User: How can a nanobody grip a surface where exposed aromatic and aliphatic side chains sit among acids and arginines? It has to cover the greasy groups without stranding the charges. The site is on a bacterial S1 motif domain-containing protein.

Target sequence: MKRVEEITADIEVGKIYEGRVAKLMDFGAFVNILPGKDGLVHISQISDERVENVSDKLSEGEIVKVKVLEVDKQGRVRLSMKAANE

Starting nanobody: QLQLVETGGGLVKPGGSLRLSCVVSGFISGYYRDAWVRQAPGKELEWVSDIFDFVGVKYYADSVKGRFTISTDNAKNTLYLQMSSLKPEDTAVYYCARRVLTPYTDRYYWGQGTQVTVSS

In silico complex, binder last:
Amino acid sequence: MKRVEEITADIEVGKIYEGRVAKLMDFGAFVNILPGKDGLVHISQISDERVENVSDKLSEGEIVKVKVLEVDKQGRVRLSMKAANE
Amino acid sequence: QLQLVETGGGLVKPGGSLRLSCVVSGFISGYYRDAWVRQAPGKELEWVSDIFDFVGVKYYADSVKGRFTISTDNAKNTLYLQMSSLKPEDTAVYYCARRVLTPYTDRYYWGQGTQVTVSS
């Protein structure tokens, strides 16, 4: 079980999370990294190799490693699978 | 509760330039993919360009590549379309749209359009 602090924690730039793929889109995927907190992995950030279709690499419900690249003032979160595996 | 208002349309000669602006007022939380779409007289809507500013990616229809540039100014909550080397076939009503995305929503908000006429 994660500590209570992690359940209520804010997202940290540069940290790697194990997240669940919540929704696939043609441009990437939304990934849940903390309770109620989702970020976006753009298709260019899935793999070092070119990805033609998001669904060729990811499935909804899949657990993936992602690194937080940026959190903006609106609380939007930019994620990278490539950066999490470097 | 978003309102999108296009300005900058008008009459321009072939080969000319024009910059369209789309001012977005109001706020809905989400990820934004903003677009320009046009409708020539008697034709269906044609997607022209879109920008996914959050990830820094821009896309263009083949018919406008090299001539049009999409951009944003987040401080002014404004989307732009810089049009150059205009042709008569670019004559259309130009609409801006904001696609608001979350894991749970995927909704478009549209402007009312601005007329661009390219004619001698």

Expert: Every structure and outcome here is a model's prediction, plausible but untested by experiment. Numbering runs sequentially along each chain, without an antibody scheme.

The target's strands present F30, L40 and H42 alongside charged residues such as E70, D72, R76 and R78, while its loops add D26, F27 and Q74. The nanobody meets them with all three binding loops, CDR1 to CDR3. Each design is compared with the baseline, the best one so far, beginning with the starting sequence.

User: What happens with Y31L in CDR1 and F54Y in CDR2?

Expert: Predicted binding is reduced. In the baseline, Y31 rests against target F30, L40 and R76 and hydrogen-bonds to the backbone of V77, while F54 lies against target D72, R76, V77 and R78. The changes remove one ring and add a hydroxyl to the other. This design cannot be placed reliably on the target, and neither change can be blamed alone.

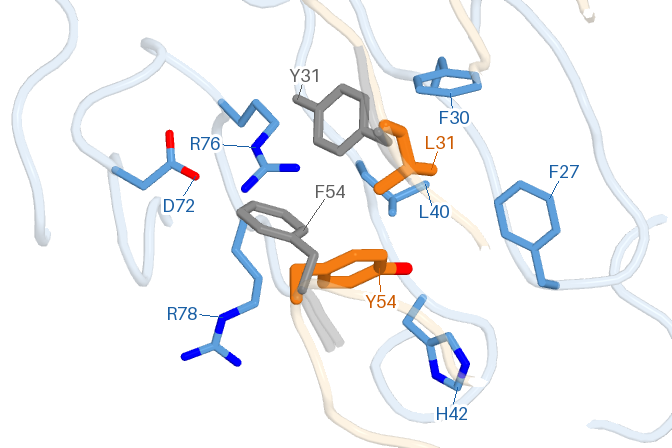
Y31L and F54Y laid onto the earlier pose, with old side chains in gray, new ones in orange and target residues, including F30, L40 and R76, in blue. Throughout, dashed lines are the polar contacts of just the one model drawn; the discussion ignores those that don't recur across predictions.

User: What about F52M, in CDR2?

Expert: This improves predicted binding and becomes the baseline. Methionine touches target F27 and L40, just as phenylalanine does. Elsewhere, binder R33 gains a salt bridge to target D26, V57 reaches target H42, and L101 reaches target F30. The flexible side chain may let these particular neighbours settle closer.

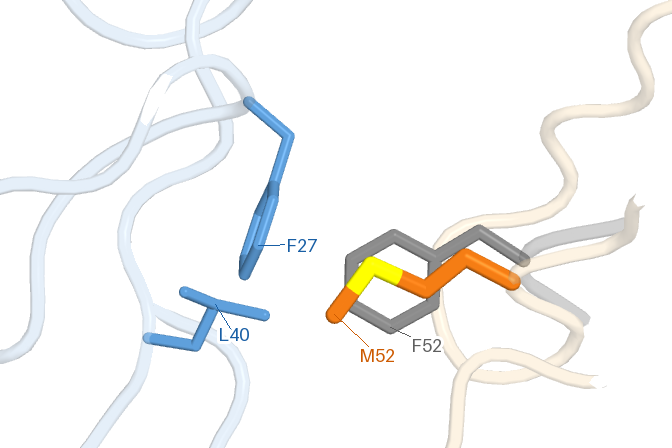
F52M beside target F27 and L40.

User: How does F54L fare?

Expert: Predicted binding is greatly reduced. The baseline's ring lies across target D72, R76, V77 and R78, whereas the leucine design has no dependable placement. Leucine is still hydrophobic, so greasiness alone appears insufficient on this charged patch.

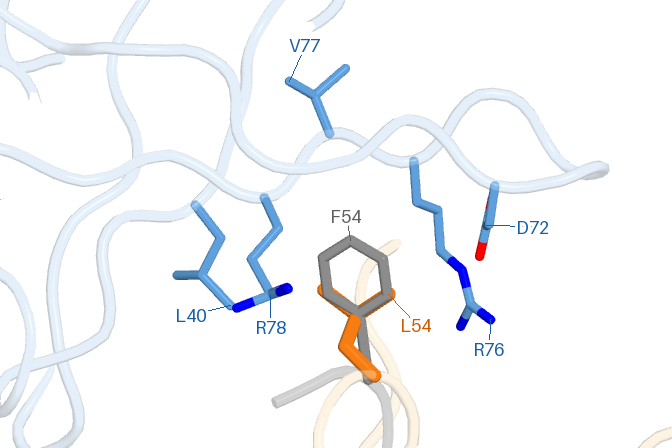
F54L laid onto the earlier pose, near target D72, R76, V77 and R78.

User: And Y31W together with L101A in CDR3?

Expert: Predicted binding is improved, and both changes enter the baseline. Tryptophan gives up tyrosine's hydrogen bonds to the backbone of target D38 and V77, but keeps F30, L40 and R76 and also lies against V77 and R78. Its broad ring plausibly suits both hydrophobic groups and arginine stems.

A101 keeps leucine's contact with target F27 but loses F30. Binder R99 gains a salt bridge to target D26, and F54 shifts from target D72, R76 and V77 to F27 and L40. The gain belongs to the pair of changes.

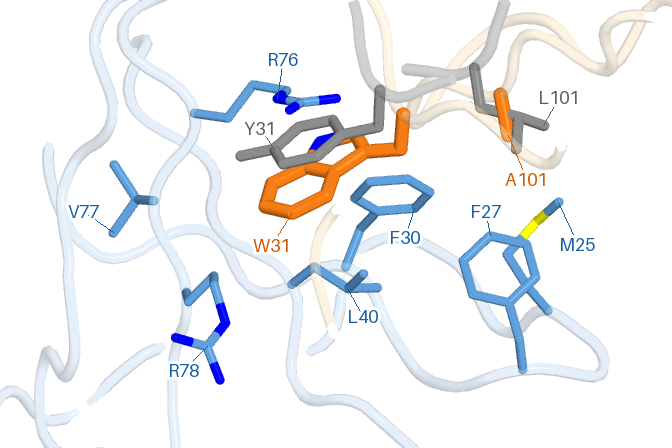
Y31W and L101A with target F27, F30, L40, R76, V77 and R78.

User: What does F27N do in the binder's own CDR1?

Expert: It reduces predicted binding. Binder F27 leans on target Q74, while asparagine finds no lasting partner. A101 picks up target F30, but that apparently does not repay the loss of the ring against the target's loop.

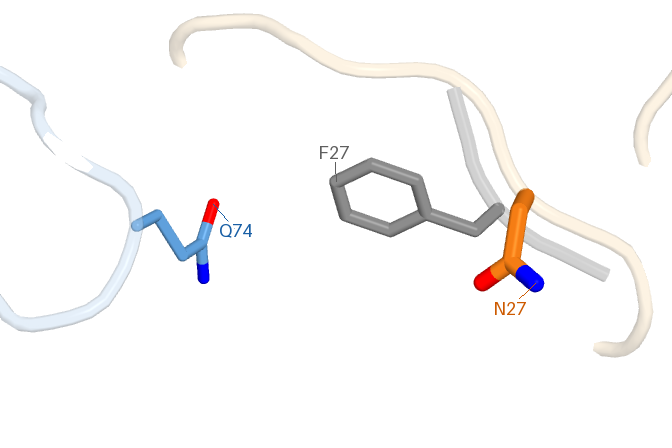
Binder change F27N beside target Q74.

User: What about D106E, in CDR3?

Expert: Predicted binding is sharply reduced. D106 sits against target M25, which glutamate only grazes. The charge is the same, so the extra methylene may fit poorly, though this small contact difference does not explain so large a loss.

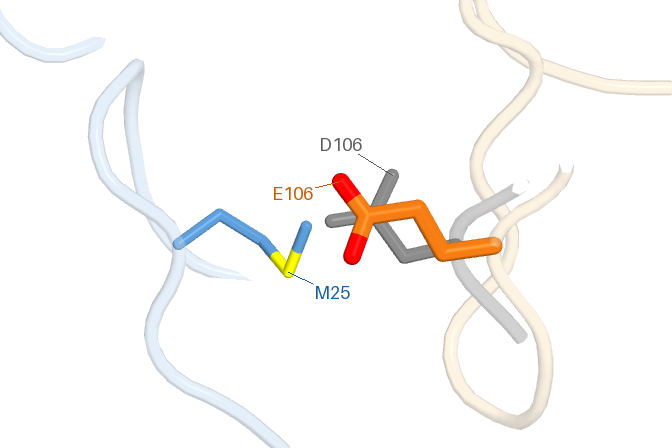
D106E beside target M25.

User: How does W31Q compare with the baseline?

Expert: It brings a large reduction in predicted binding. Glutamine still reaches target F30 and L40 but loses tryptophan's contacts with R76, V77 and R78. Binder M52, F54 and A101 gain contacts elsewhere, and F54 leaves target F27. A slim polar side chain seems unable to replace the broad ring.

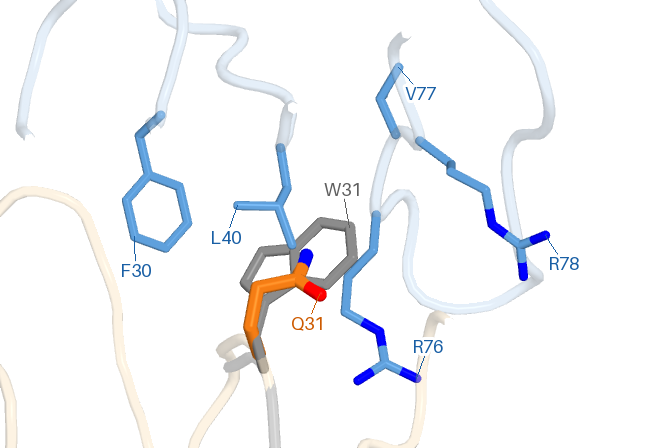
W31Q with target F30, L40, R76, V77 and R78.

User: And F54E?

Expert: Predicted binding is essentially unchanged, so the baseline keeps F54. Here the ring touches target F27 and L40, whereas glutamate lies against target R76 and forms a salt bridge with it. Binder D53 loses its own bridge to that arginine, and V55 gains target R78. One acid effectively replaces another, which may be why there is no net gain.

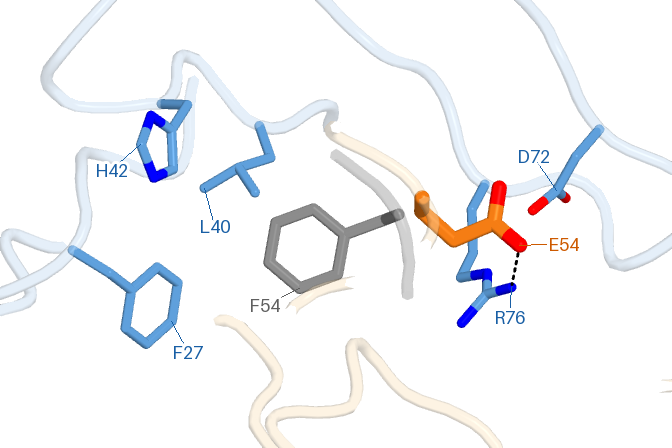
F54E with target F27, L40 and R76.

User: What happens with G30N, in CDR1?

Expert: Predicted binding is greatly reduced. The backbone of G30 hydrogen-bonds to target R76, and with asparagine no trustworthy arrangement emerges. Glycine takes little room and allows unusual backbone angles, either of which might be needed for that bond.

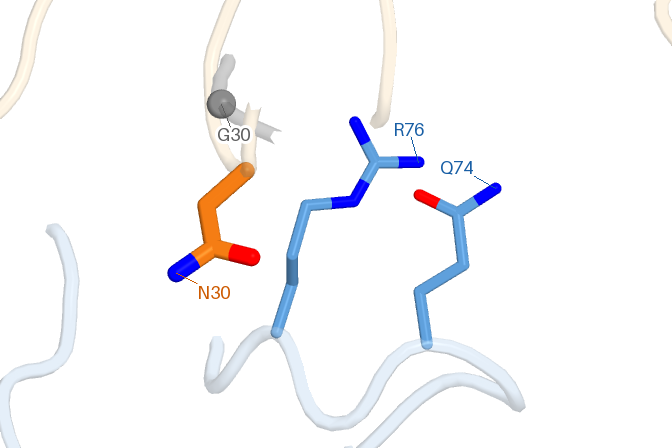
G30N near target Q74 and R76.

User: What about W31I combined with T102V in CDR3?

Expert: Together they strongly reduce predicted binding, and the nanobody's position becomes uncertain. In the baseline, W31 spans target F30, L40 and R76 through R78, while T102 only brushes target F30. Losing the ring is the likelier cause, but this design does not separate the two.

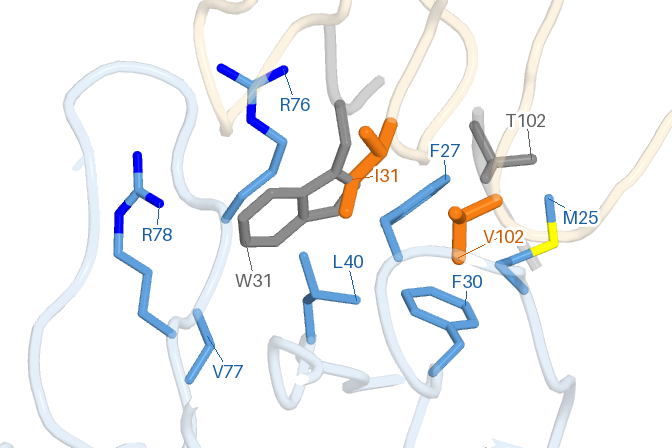
W31I and T102V with target F30, L40, R76, V77 and R78.

User: How does M52F do on the current baseline?

Expert: Predicted binding is improved, and F52 is carried forward. In this setting methionine touches only target F27, while phenylalanine spans F27, L40 and H42. Binder F54 also moves off target F27 and L40 and onto E70, V71 and D72. The preference at position 52 is the reverse of that in the starting sequence, which suggests it depends on the residues at 31 and 101.

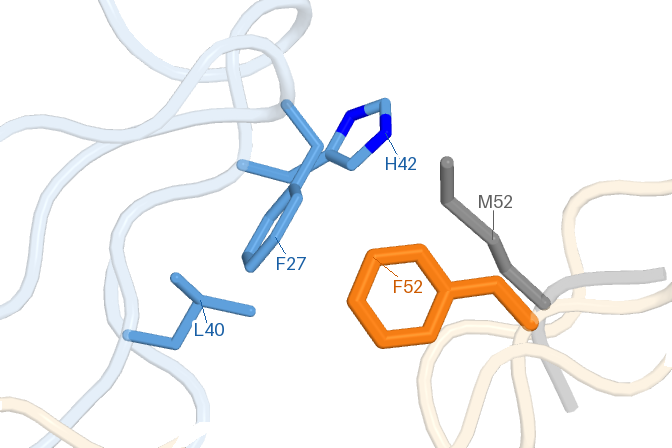
M52F with target F27, L40 and H42.

User: And W31Y with T102S?

Expert: Predicted binding is much reduced. Tyrosine keeps target F30, L40 and R76, but meets V77 through a backbone hydrogen bond in place of tryptophan's packing. S102 skims target K23 and F30, remaining as peripheral as threonine. Binder D53 loses its bridge to target R76, and F54 trades target E70 and V71 for V77. The hydrogen bond seems not to cover these losses, though either change could be behind them.

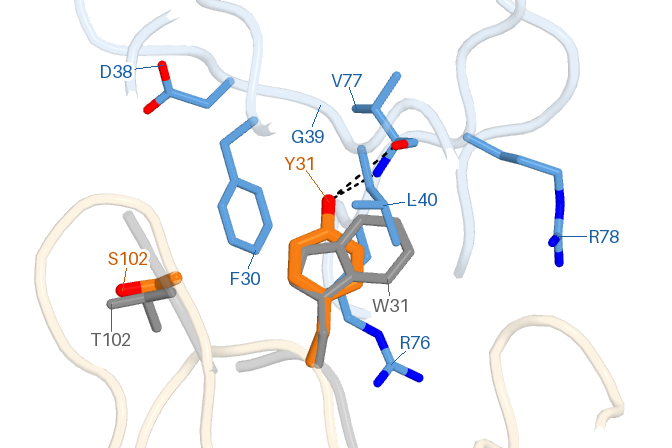
W31Y and T102S with target F30, L40, R76 and V77.

User: What comes of G30A plus D53T in CDR2?

Expert: The pair reduces predicted binding severely. Both original residues hold target R76, G30 through its backbone and D53 through its charge. Adding a methyl group at one and removing the acid at the other could loosen that hold from both sides, but the new contacts are too uncertain to read.

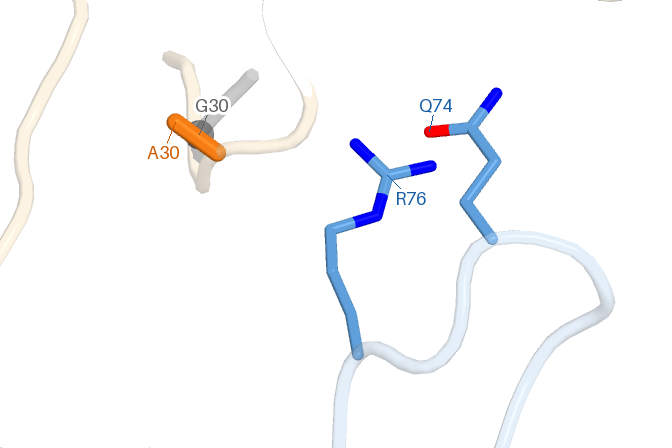
G30A near target Q74 and R76.

User: What about S29A in CDR1 with A101I?

Expert: Predicted binding is greatly reduced. Position 29 loses its faint touch on target Q74, while isoleucine adds target F30 to alanine's contact with F27. Binder R99 loses its bridge to target D26, and F54 leaves target E70 and V71 while gaining a backbone hydrogen bond to R78. The branched side chain may displace its neighbours, although S29A could also contribute.

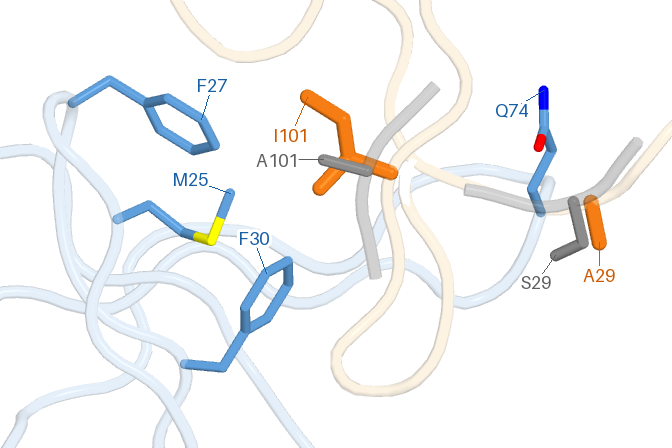
S29A and A101I with target M25, F27, F30 and Q74.

User: How does R33K, in CDR1, fare?

Expert: It improves predicted binding and joins the baseline. Arginine by now makes only glancing contact with target D26, whereas lysine rests against target F27. The positive charge is retained, and lysine's slender hydrocarbon stem probably fits more easily beside that ring.

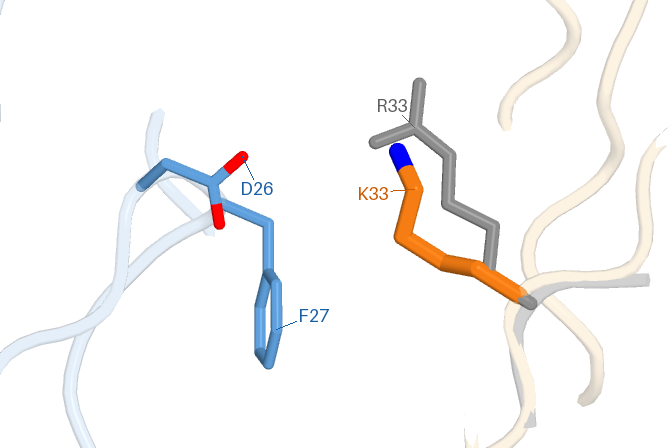
R33K beside target D26 and F27.

User: And W31D?

Expert: Predicted binding is heavily reduced, with no reliable bound structure. Tryptophan covers target F30, L40, R76, V77 and R78. Despite the nearby arginines, aspartate is probably too small to cover this surface and costly to bury against its hydrophobic part.

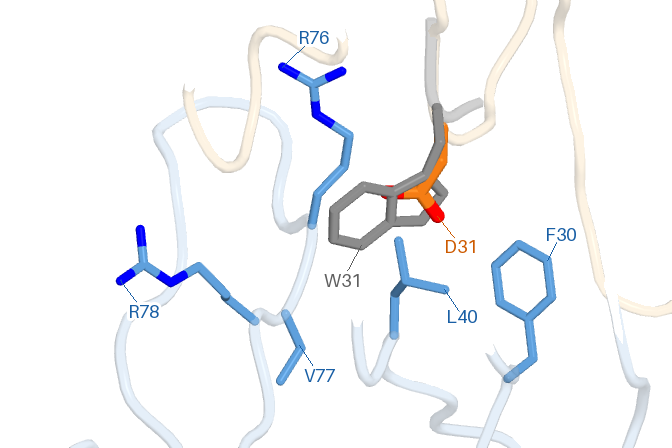
W31D with target F30, L40, R76, V77 and R78.

User: What does F52M do with K33 present?

Expert: It leaves predicted binding about the same, and the baseline retains F52. Methionine keeps target F27 and L40 but not H42, and binder K33 loses target F27. Those losses carry no clear cost, so either hydrophobic residue appears to serve here.

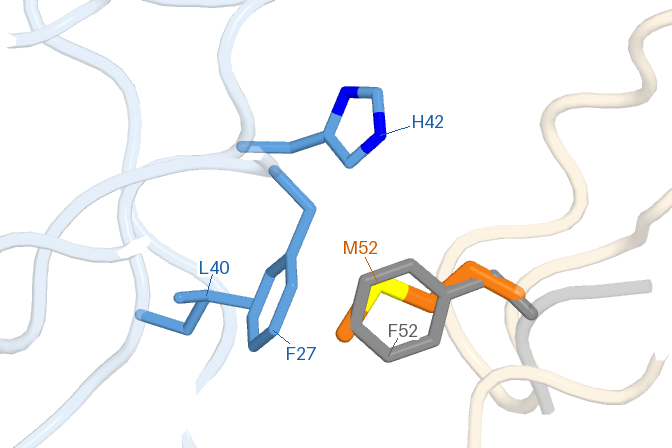
F52M with target F27, L40 and H42.

User: How does A101Y compare?

Expert: It reduces predicted binding by a wide margin. Alanine sits against target F27, while the tyrosine design cannot be positioned with any certainty. There may be too little room for a bulky ring at this point in CDR3.

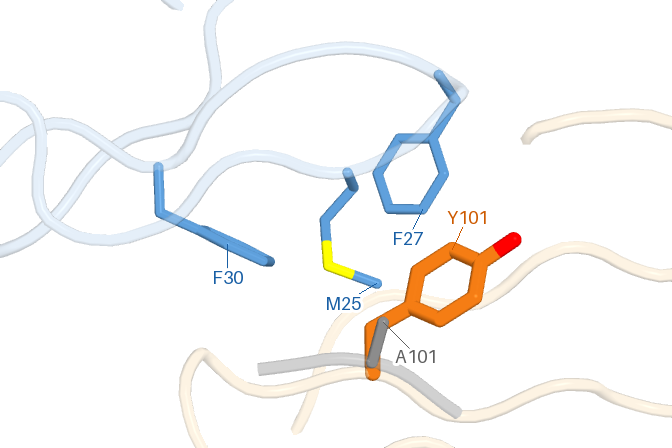
A101Y near target M25, F27 and F30.

User: What about F54R?

Expert: Predicted binding is greatly reduced. Phenylalanine lies across target E70, V71, D72, R76 and R78. Arginine forms salt bridges to target E70 and D72, but its packing narrows to D72 and R76, and its positive charge sits close to that of R76. Binder K33 also loses target F27. Repulsion and lost coverage plausibly outweigh the new bridges.

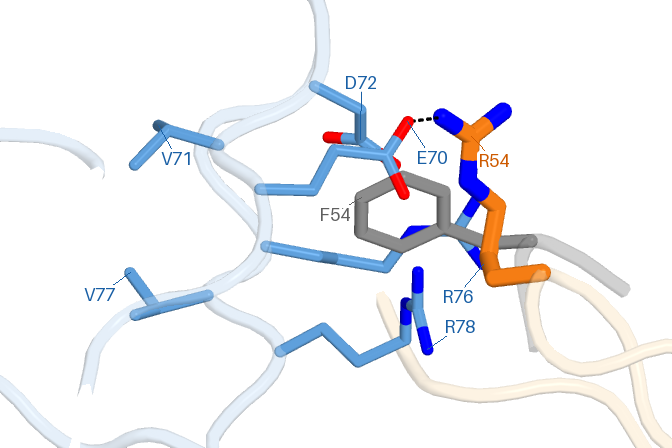
F54R with target E70, V71, D72, R76 and R78.

User: Which design is best overall?

Expert: It is the one carrying Y31W, R33K and L101A, with phenylalanine back at position 52. Its predicted binding is greatly improved over the start, and its interface is modelled with confidence.

Final nanobody: QLQLVETGGGLVKPGGSLRLSCVVSGFISGWYKDAWVRQAPGKELEWVSDIFDFVGVKYYADSVKGRFTISTDNAKNTLYLQMSSLKPEDTAVYYCARRVATPYTDRYYWGQGTQVTVSS

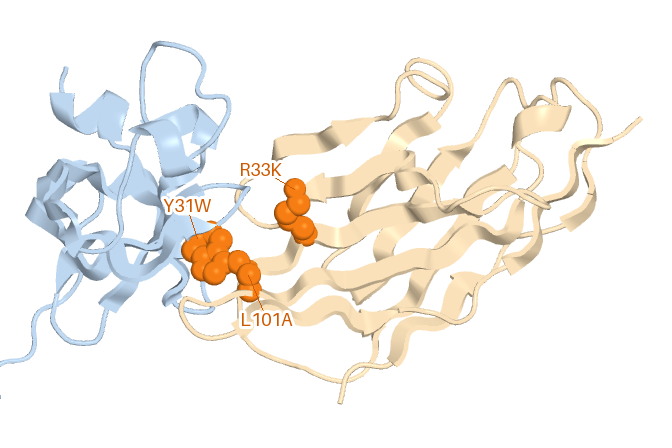
The whole final complex, with the target in pale blue, the binder in pale orange and the side chains that differ from the start as orange spheres.

User: What does this target want from a binder?

Expert: The predictions favor a broad aromatic ring at binder position 31, preferably tryptophan, spanning target F30, L40 and R76 through R78. They also favor holding target R76 with the backbone of binder G30 and the acid of D53. At position 54, phenylalanine covers the patch of mixed charges. Glutamate matches it in one setting, but leucine and arginine fall far short.

Around target F27, the preference is for phenylalanine or methionine at binder position 52, depending on its neighbours, with lysine at 33 and a small residue at 101. Binder F27 against target Q74 and binder D106 against target M25 are worth keeping, and binder R99 supplies a partner for target D26.

The predictions argue against small or polar replacements at 31, a side chain at 30, bulk at 101, a longer acid at 106, and a positive charge beside target R76, even one that makes new salt bridges.